Exploring a minibinder for a Sulfitobacter protein

The target is a gene transfer agent family protein from Sulfitobacter.

Target sequence: MPITASAPAGGTIEQLGGESRPLVLRNGEIERFERQHNIGFFTVVESLFGKGDAPQVRHCRDLIALGLVGGGLPDRTADKIVDDLPPHENPRIRSMAMDLVGAIYLSEEDKKKDAELAGSSPKTGRKATTRKRKSKAQSLQD

Starting binder: SLTEEEKKELFKRAMEIINTLVEMLKRGEELDESVKKEAMEYIKKEFTDEQIIEMFFQVIDMLINKGKYSDLEVKAMRVLLKALIELPKIILQ

Structure prediction before any mutation:
Amino acid sequence: MPITASAPAGGTIEQLGGESRPLVLRNGEIERFERQHNIGFFTVVESLFGKGDAPQVRHCRDLIALGLVGGGLPDRTADKIVDDLPPHENPRIRSMAMDLVGAIYLSEEDKKKDAELAGSSPKTGRKATTRKRKSKAQSLQD
Amino acid sequence: SLTEEEKKELFKRAMEIINTLVEMLKRGEELDESVKKEAMEYIKKEFTDEQIIEMFFQVIDMLINKGKYSDLEVKAMRVLLKALIELPKIILQ
Repeated sequence: MPITASAPAGGTIEQLGGESRPLVLRNGEIERFERQHNIGFFTVVESLFGKGDAPQVRHCRDLIALGLVGGGLPDRTADKIVDDLPPHENPRIRSMAMDLVGAIYLSEEDKKKDAELAGSSPKTGRKATTRKRKSKAQSLQD
Repeated sequence: SLTEEEKKELFKRAMEIINTLVEMLKRGEELDESVKKEAMEYIKKEFTDEQIIEMFFQVIDMLINKGKYSDLEVKAMRVLLKALIELPKIILQ
């Protein structure tokens, strides 16, 4: 068994504050980021990934702090962890922010979670009658 | 910066990579770490830094609109996006 915790859906795991910690940015964290910095989130994503000017360090750091909050930490704990990272960690902080933002778009679980919450589990009776359709789709592919 | 025509050509080439990965999946191959690394090496060789950054945003847009694509295409797009997240870290050092 690995010592590290599993990444949350749409998130990452990073070694921060002496522990493996989950990070995730959900809509609430993104909205907070935009309000706190008076800047569009996607504008920061563009700079983070090399479109236009380099991102401000404070934006990269706050993405990590808000990611830790999304992962379950209190605001003050998240802020302290990130504040304790010295300036020479800033390239690593940018790299972690890139992974965290990328994870938003890599999630495979969004469809399944929405379906489960909506109670859309298929009934067993209907599943048994669809075998012939898969055979026809297969012949089209080849 | 890239013209709209250059962006359209880049999109087509991104789709060609995605389709290659889909064909691997159809053959029962896993898109594991070695496939990601091969994609990274191909992309690094075949595209400029500016094209790589633009391709990243094109694949993000594809995944935002993932309902337009098959499950296999979306799986391939995620593998490509993983490669496109790592390459800018090298470019931007």

All structures and binding effects described here are computed, not measured.

Problem. How does the starting binder fare with F57H in helix 3 and R78K in helix 4?

Solution. The mutant scores below the start. The binder's Phe57 lies against the target's Val45, Glu46, Phe49 and Lys51, whereas the smaller, more polar histidine keeps only Glu46 and Lys51. Lys78 still touches the target's Leu106 but gives up arginine's hydrogen bond to that backbone and its contact with Glu108. Either loss could matter, and the start is kept.

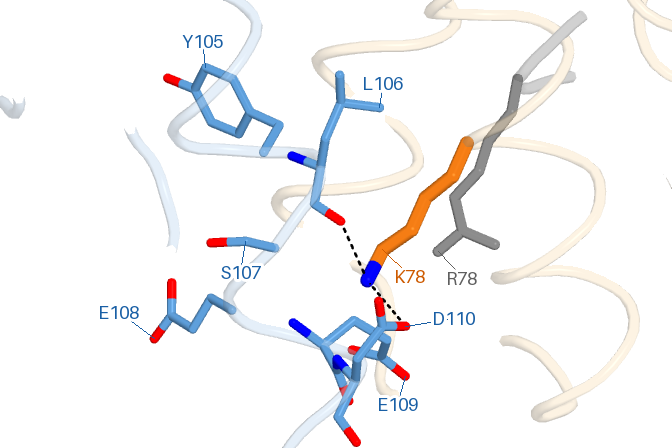
R78K beside target residues Tyr105 to Asp110, with the old side chain gray, the new one orange and the target blue. These views use one predicted model apiece and draw its polar contacts as dashes; the text follows the consensus of the predictions, so the two can differ.

Problem. What happens with F56M and I64Q, both in helix 3?

Solution. This pair also scores below the start. Met56 still meets the target's Phe49, and Gln64 its Tyr105, although the binder moves. The contacts offer no clear explanation, but a flexible chain and a polar amide may suit these aromatic partners less well than phenylalanine and isoleucine.

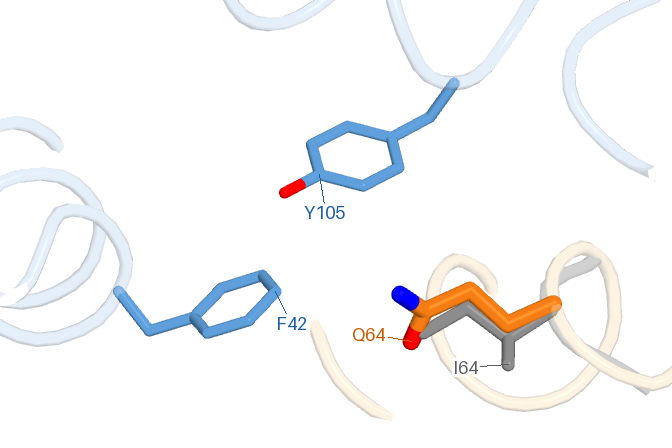
I64Q near the target's Phe42 and Tyr105, with the old binder laid onto the new pose.

Problem. How do charges in helix 3, F56E and F57R, affect the design?

Solution. They leave it scoring far below the start. Both new side chains touch the target's Phe49, but Glu56 sits near the target's negative Asp99 and Arg57 near its positive Lys51. The binder shifts, and its Glu54 loses a salt bridge to Lys51. Repulsion and the loss of the aromatic rings probably outweigh a new salt bridge from binder Arg78 to target Glu108.

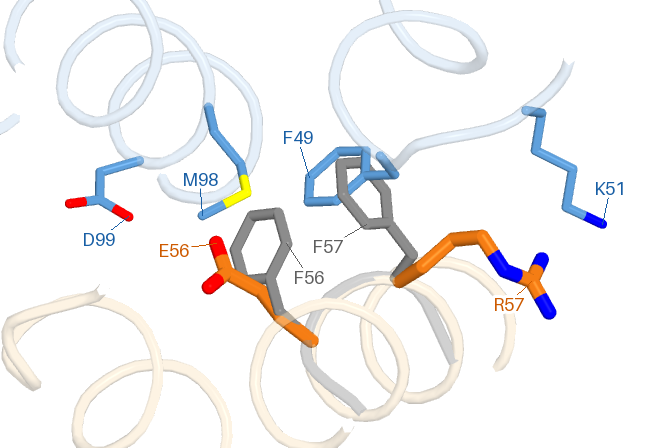
F56E and F57R by the target's Phe49, Lys51, Met98 and Asp99, with the old binder superposed on the new pose.

Problem. What follows from I60L in helix 3 together with G67D in the next loop?

Solution. The mutant scores above the start and becomes the best design so far, so both changes carry forward. Leu60 rests against the target's Tyr105 as isoleucine did, and neither glycine nor aspartate at binder position 67 makes a lasting target contact. The binder settles differently, but the contacts do not explain the gain or assign it to either change.

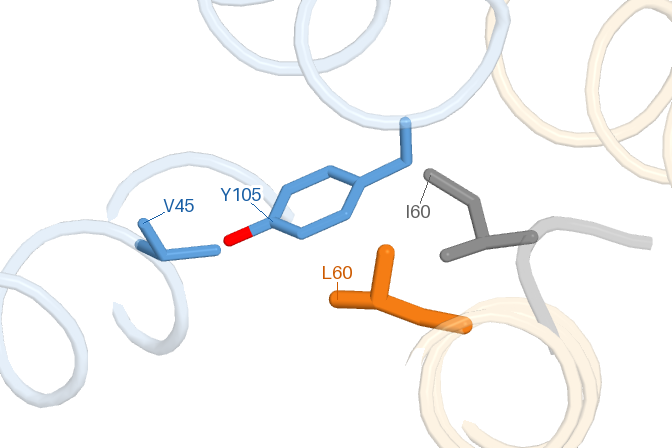
I60L with the target's Val45 and Tyr105.

Problem. Where do L31M, in the loop after helix 1, and L92Q, at the end of helix 4, leave this new design?

Solution. The result scores below the best design so far. Binder position 31 has no steady target partner in either form. Leu92 touches the target's Phe49, Gly50 and Arg94, while glutamine keeps only Arg94, adding a hydrogen bond to it. A polar group may be unwelcome beside this partly nonpolar patch, though Met31 could contribute.

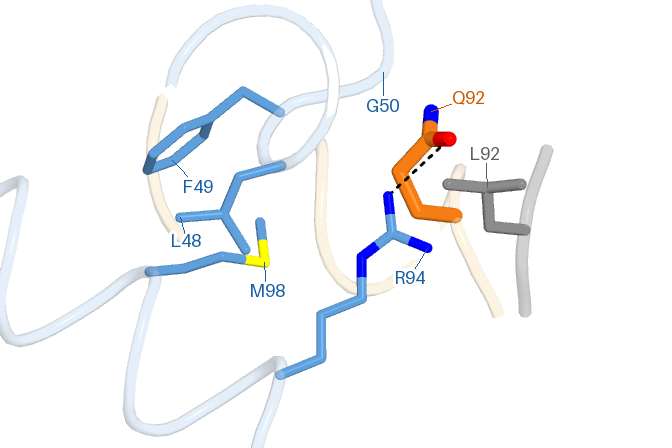
L92Q among the target's Leu48, Phe49, Gly50, Arg94 and Met98.

Problem. What is the effect of adding rings through L25Y in helix 1 and L81F in helix 4?

Solution. Together they score above the best design so far, and both are adopted. Leu81 was touching only the target's Leu106; in the adjusted pose, Phe81 also reaches Gly102 and Tyr105. Glycine has no side chain, so it plausibly leaves room that a ring can fill. Tyr25 grazes the target's Leu117, where leucine had no regular contact. Phe81 looks the likelier contributor, but this mutant cannot separate them.

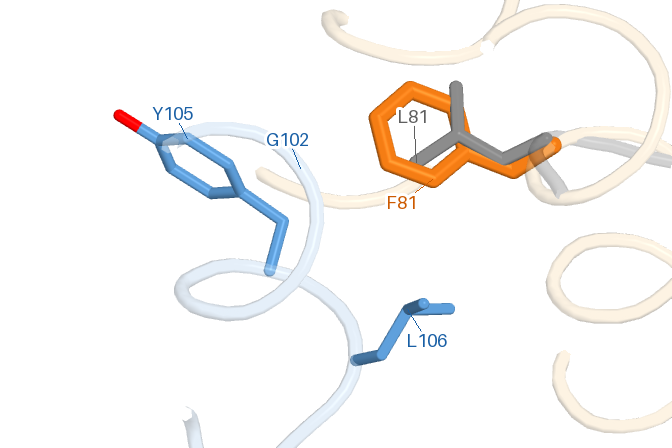
L81F against the target's Gly102, Tyr105 and Leu106, with the old binder overlaid on the new pose.

Problem. How does the binder respond to F57L in helix 3 and K89I in helix 4?

Solution. It scores far below the best design so far, and no reliable bound arrangement is predicted. The new contacts are therefore unknown. The changes remove the ring that spans the target's Val45, Glu46, Phe49 and Lys51, and the lysine that touches its Ser95 and Met98 and pairs with Asp99. Leucine has less surface to offer, and isoleucine cannot form a salt bridge.

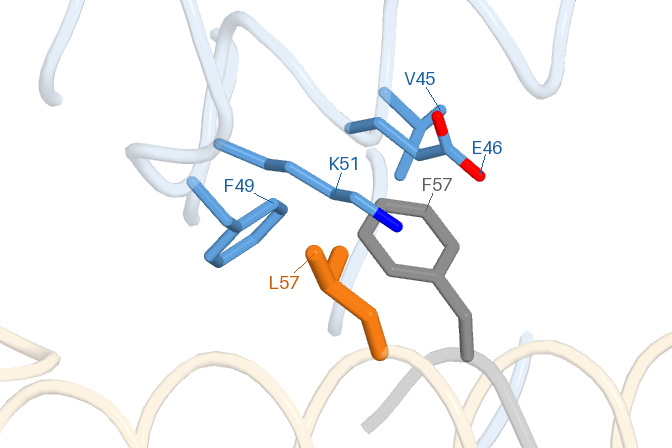
F57L with the target's Val45, Glu46, Phe49 and Lys51.

Problem. What if Y25L restores leucine in helix 1 while E30K reverses a charge in the following loop?

Solution. The mutant scores about level with the best design so far, which stays. Glancing contacts from binder Tyr25 to target Leu117 and from binder Glu30 to target Arg133 disappear, while the binder's Arg78 regains its hydrogen bond to the target's Leu106 backbone. This suggests that Tyr25 is dispensable and Phe81 drove the earlier gain, although E30K clouds the comparison.

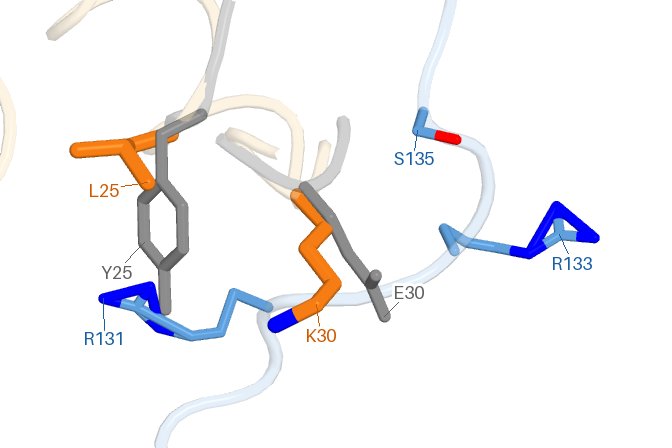
E30K and Y25L with the target's Arg131, Arg133 and Ser135, the old binder laid onto the new pose.

Problem. What comes of E38K in helix 2 with F56L in helix 3?

Solution. This combination scores far below the best design so far. Glu38 lies against the target's Lys136, whereas Lys38 only brushes Leu140, Gln141 and Asp142, perhaps pushed away by the like charge. Leu56 still touches the target's Phe49, but the binder's Pro88 loses that residue and its Ile85 loses the target's Gly102. The smaller side chain may support this region less well, but either change could be responsible.

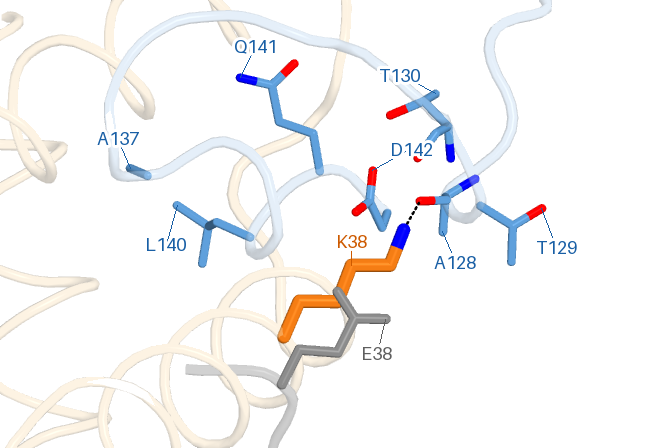
E38K near the target's Ala137, Leu140, Gln141 and Asp142.

Problem. How do D71F and I85L, both in helix 4, compare?

Solution. They score below the best design so far. Asp71 contacts the target's Leu117, while Phe71 meets Asp114 instead, an unpromising partner for a nonpolar ring. Leu85 retains isoleucine's contacts with the target's Phe49 and Gly102, but the binder's Lys89 leaves the target's Ser95. The cause remains uncertain.

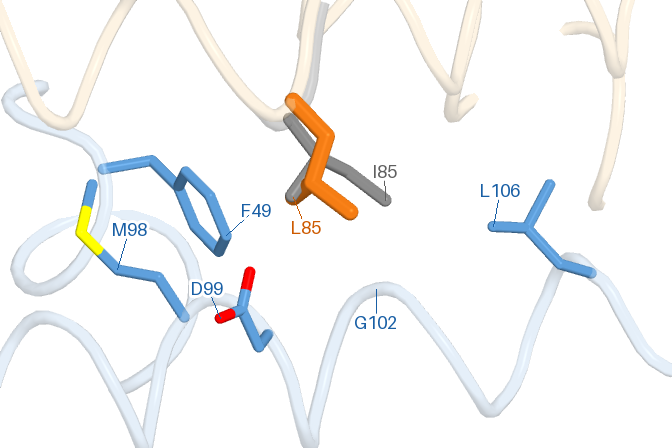
I85L among the target's Phe49, Met98, Asp99, Gly102 and Leu106.

Problem. What do the aromatic changes R78F and L92Y do in helix 4?

Solution. The design now scores far below the best design so far. Phe78 keeps the target's Leu106 but also lies against acidic Glu108 and Glu109, with no positive charge to complement them. Tyr92 trades the target's Phe49 for Met98. As the binder repositions, its Ile64 loses the target's Phe42 and Tyr105, and its Phe81 loses Gly102, so the rings may be disturbing the wider fit.

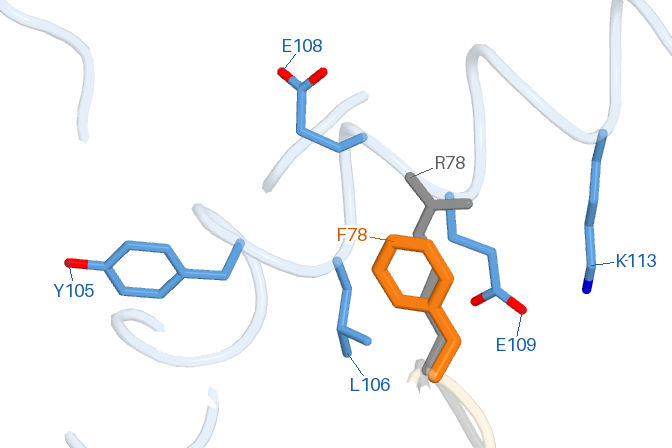
R78F beside the target's Tyr105, Leu106, Glu108, Glu109 and Lys113.

Problem. What happens when R78K is paired with E9K in helix 1?

Solution. The mutant scores much the same as the best design so far and is not adopted. Binder position 9 makes no sustained target contact with either charge, and Lys78 touches the target's Leu106 as arginine does. Lysine seems an adequate substitute here, which points toward F57H in the first mutant, although the parent design differs.

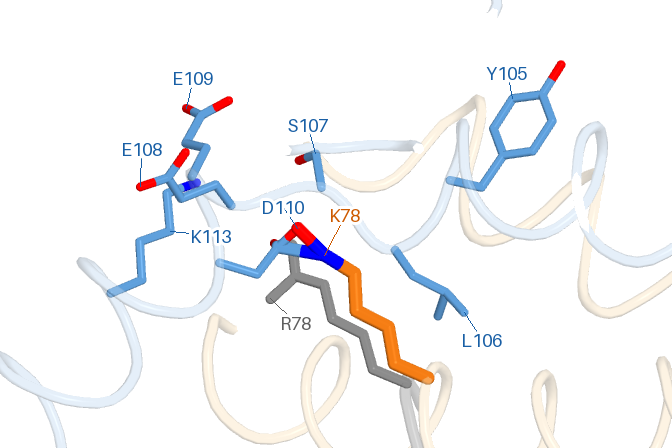
R78K with target residues Tyr105 to Asp110 and Lys113.

Problem. What is the outcome of R78D and K89T, both in helix 4?

Solution. The pair scores far below the best design so far, and the prediction yields no trustworthy placement. Arg78, which rests on the target's Leu106, becomes a short acid near an acidic stretch of the target. Threonine cannot reproduce Lys89's salt bridge to the target's Asp99. Losing positive charge at either site is a plausible cause.

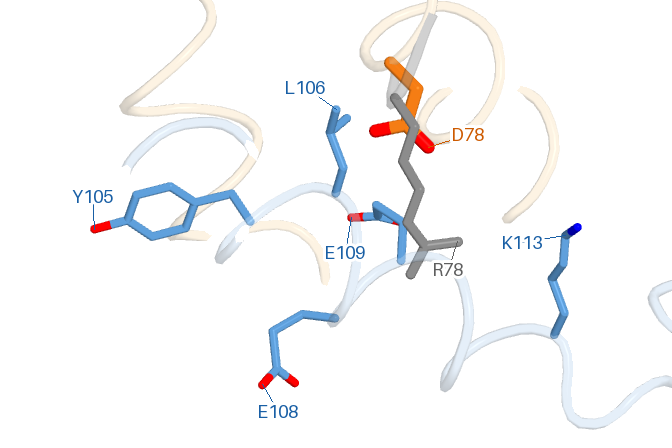
R78D with the target's Tyr105, Leu106, Glu108, Glu109 and Lys113.

Problem. How do the methionines of I17M in helix 1 and V35M in helix 2 fare?

Solution. They score roughly even with the best design so far, which is retained. Ile17 lightly touches the target's Leu140 and Val35 leans on its Lys136, while neither methionine holds a steady contact. These particular contacts appear to contribute little.

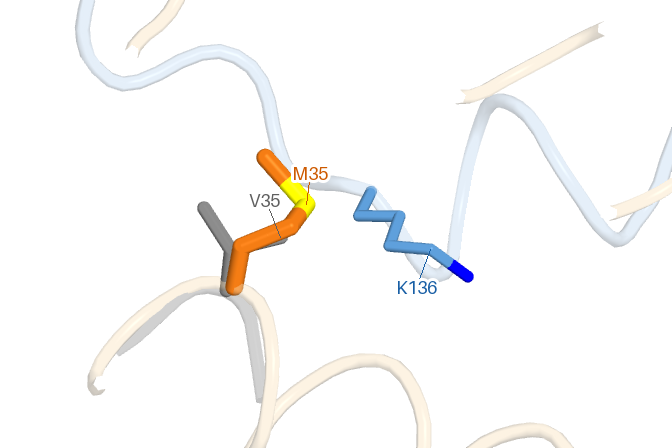
V35M with the target's Lys136.

Problem. What about A39Q in helix 2 alongside R78K in helix 4?

Solution. The mutant scores neither clearly above nor below the best design so far, and is set aside. Lys78 keeps the target's Leu106, adding a hydrogen bond to its Ser107 backbone and a salt bridge to Glu108. Meanwhile, the target's Leu140 loses both a faint contact from binder position 39 and its contact with binder Tyr42. Gains and losses may cancel, or both may be small.

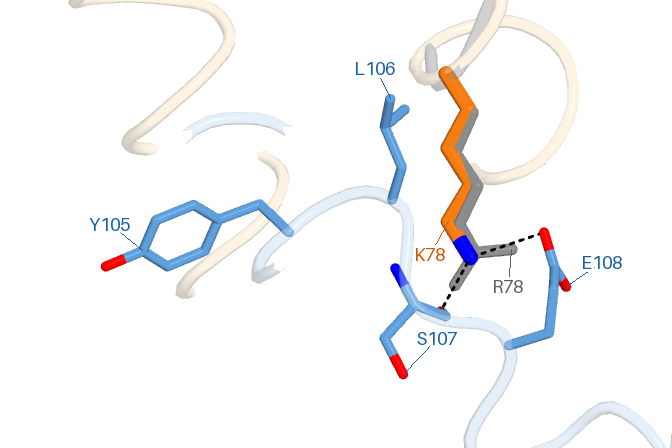
R78K by the target's Tyr105, Leu106, Ser107 and Glu108, with the old binder superposed on the new pose.

Problem. What results from F57A in helix 3 and F81H in helix 4?

Solution. The mutant scores far below the best design so far. Ala57 loses the target's Val45 and Phe49 and scarcely reaches Glu46 and Lys51. His81 keeps the target's Leu106 and hydrogen-bonds to the Gly102 backbone, but loses Tyr105. One hydrogen bond probably cannot repay the nonpolar surface given up at these sites.

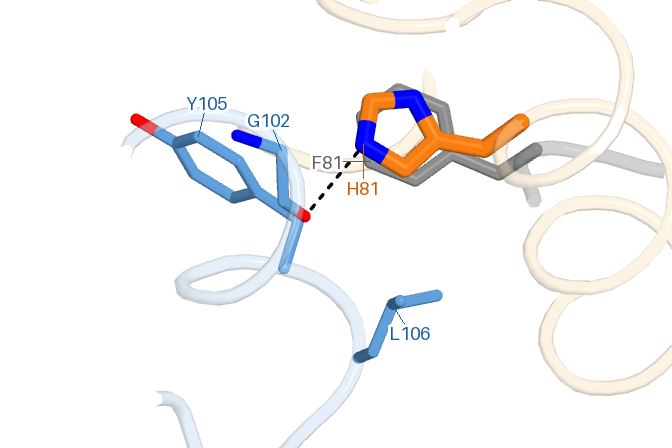
F81H beside the target's Gly102, Tyr105 and Leu106.

Problem. How does the design fare with K26V in helix 1 and L92V in helix 4?

Solution. It scores about the same as the best design so far, and neither change is kept. Binder position 26 has no lasting target contact before or after. Val92 leaves the target's Phe49 and Gly50, keeps Arg94 and adds Met98. Since glutamine also lost Phe49 and Gly50, a modest nonpolar side chain may matter more here than its exact partners.

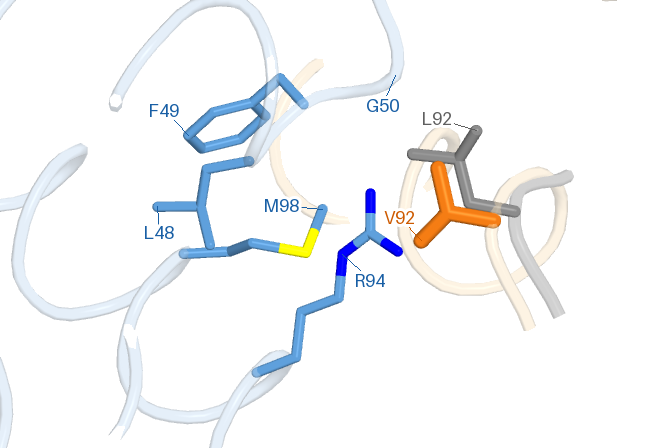
L92V among the target's Leu48, Phe49, Gly50, Arg94 and Met98.

The overall best design carries L25Y, I60L, G67D and L81F. It scores far above the start, and its interface is predicted with confidence.

Final binder: SLTEEEKKELFKRAMEIINTLVEMYKRGEELDESVKKEAMEYIKKEFTDEQIIEMFFQVLDMLINKDKYSDLEVKAMRVLFKALIELPKIILQ

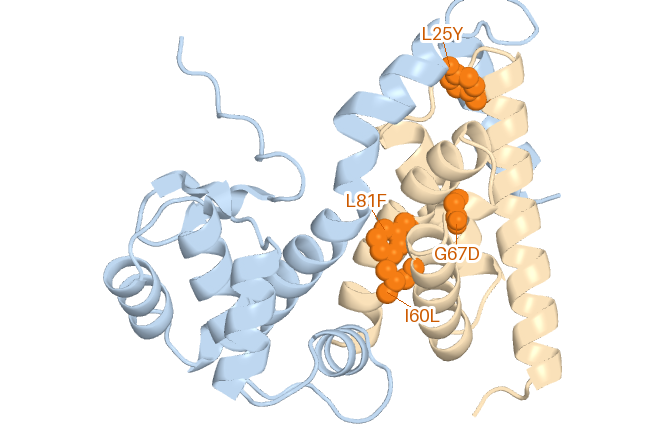
The whole final complex, with the target pale blue, the binder pale orange and the side chains that differ from the start as orange spheres.

The predictions favor a nonpolar face on binder helices 3 and 4. Phe56 and Phe57 gather around the target's Phe49, supported by Ile85 and Pro88, and every mutant replacing either ring scores lower, though always with a second change. Binder Leu60, Ile64 and Phe81 cover the target's Tyr105, with Phe81 also reaching Gly102 and Leu106. Binder position 92 appears to suit leucine or valine.

Positive charge is favored beside that face: Lys89 opposite the target's Asp99, and arginine or lysine at binder position 78 near the target's Leu106 and Glu108. Binder helices 1 and 2 also meet the target's Lys136 and Leu140. Several changes there are tolerated, but Glu38 is safer kept.

The predictions argue against shrinking the central rings, putting polar or charged groups on the nonpolar face, placing like charges near the target's Lys51, Asp99 or Glu108, and adding rings at binder positions 71, 78 or 92.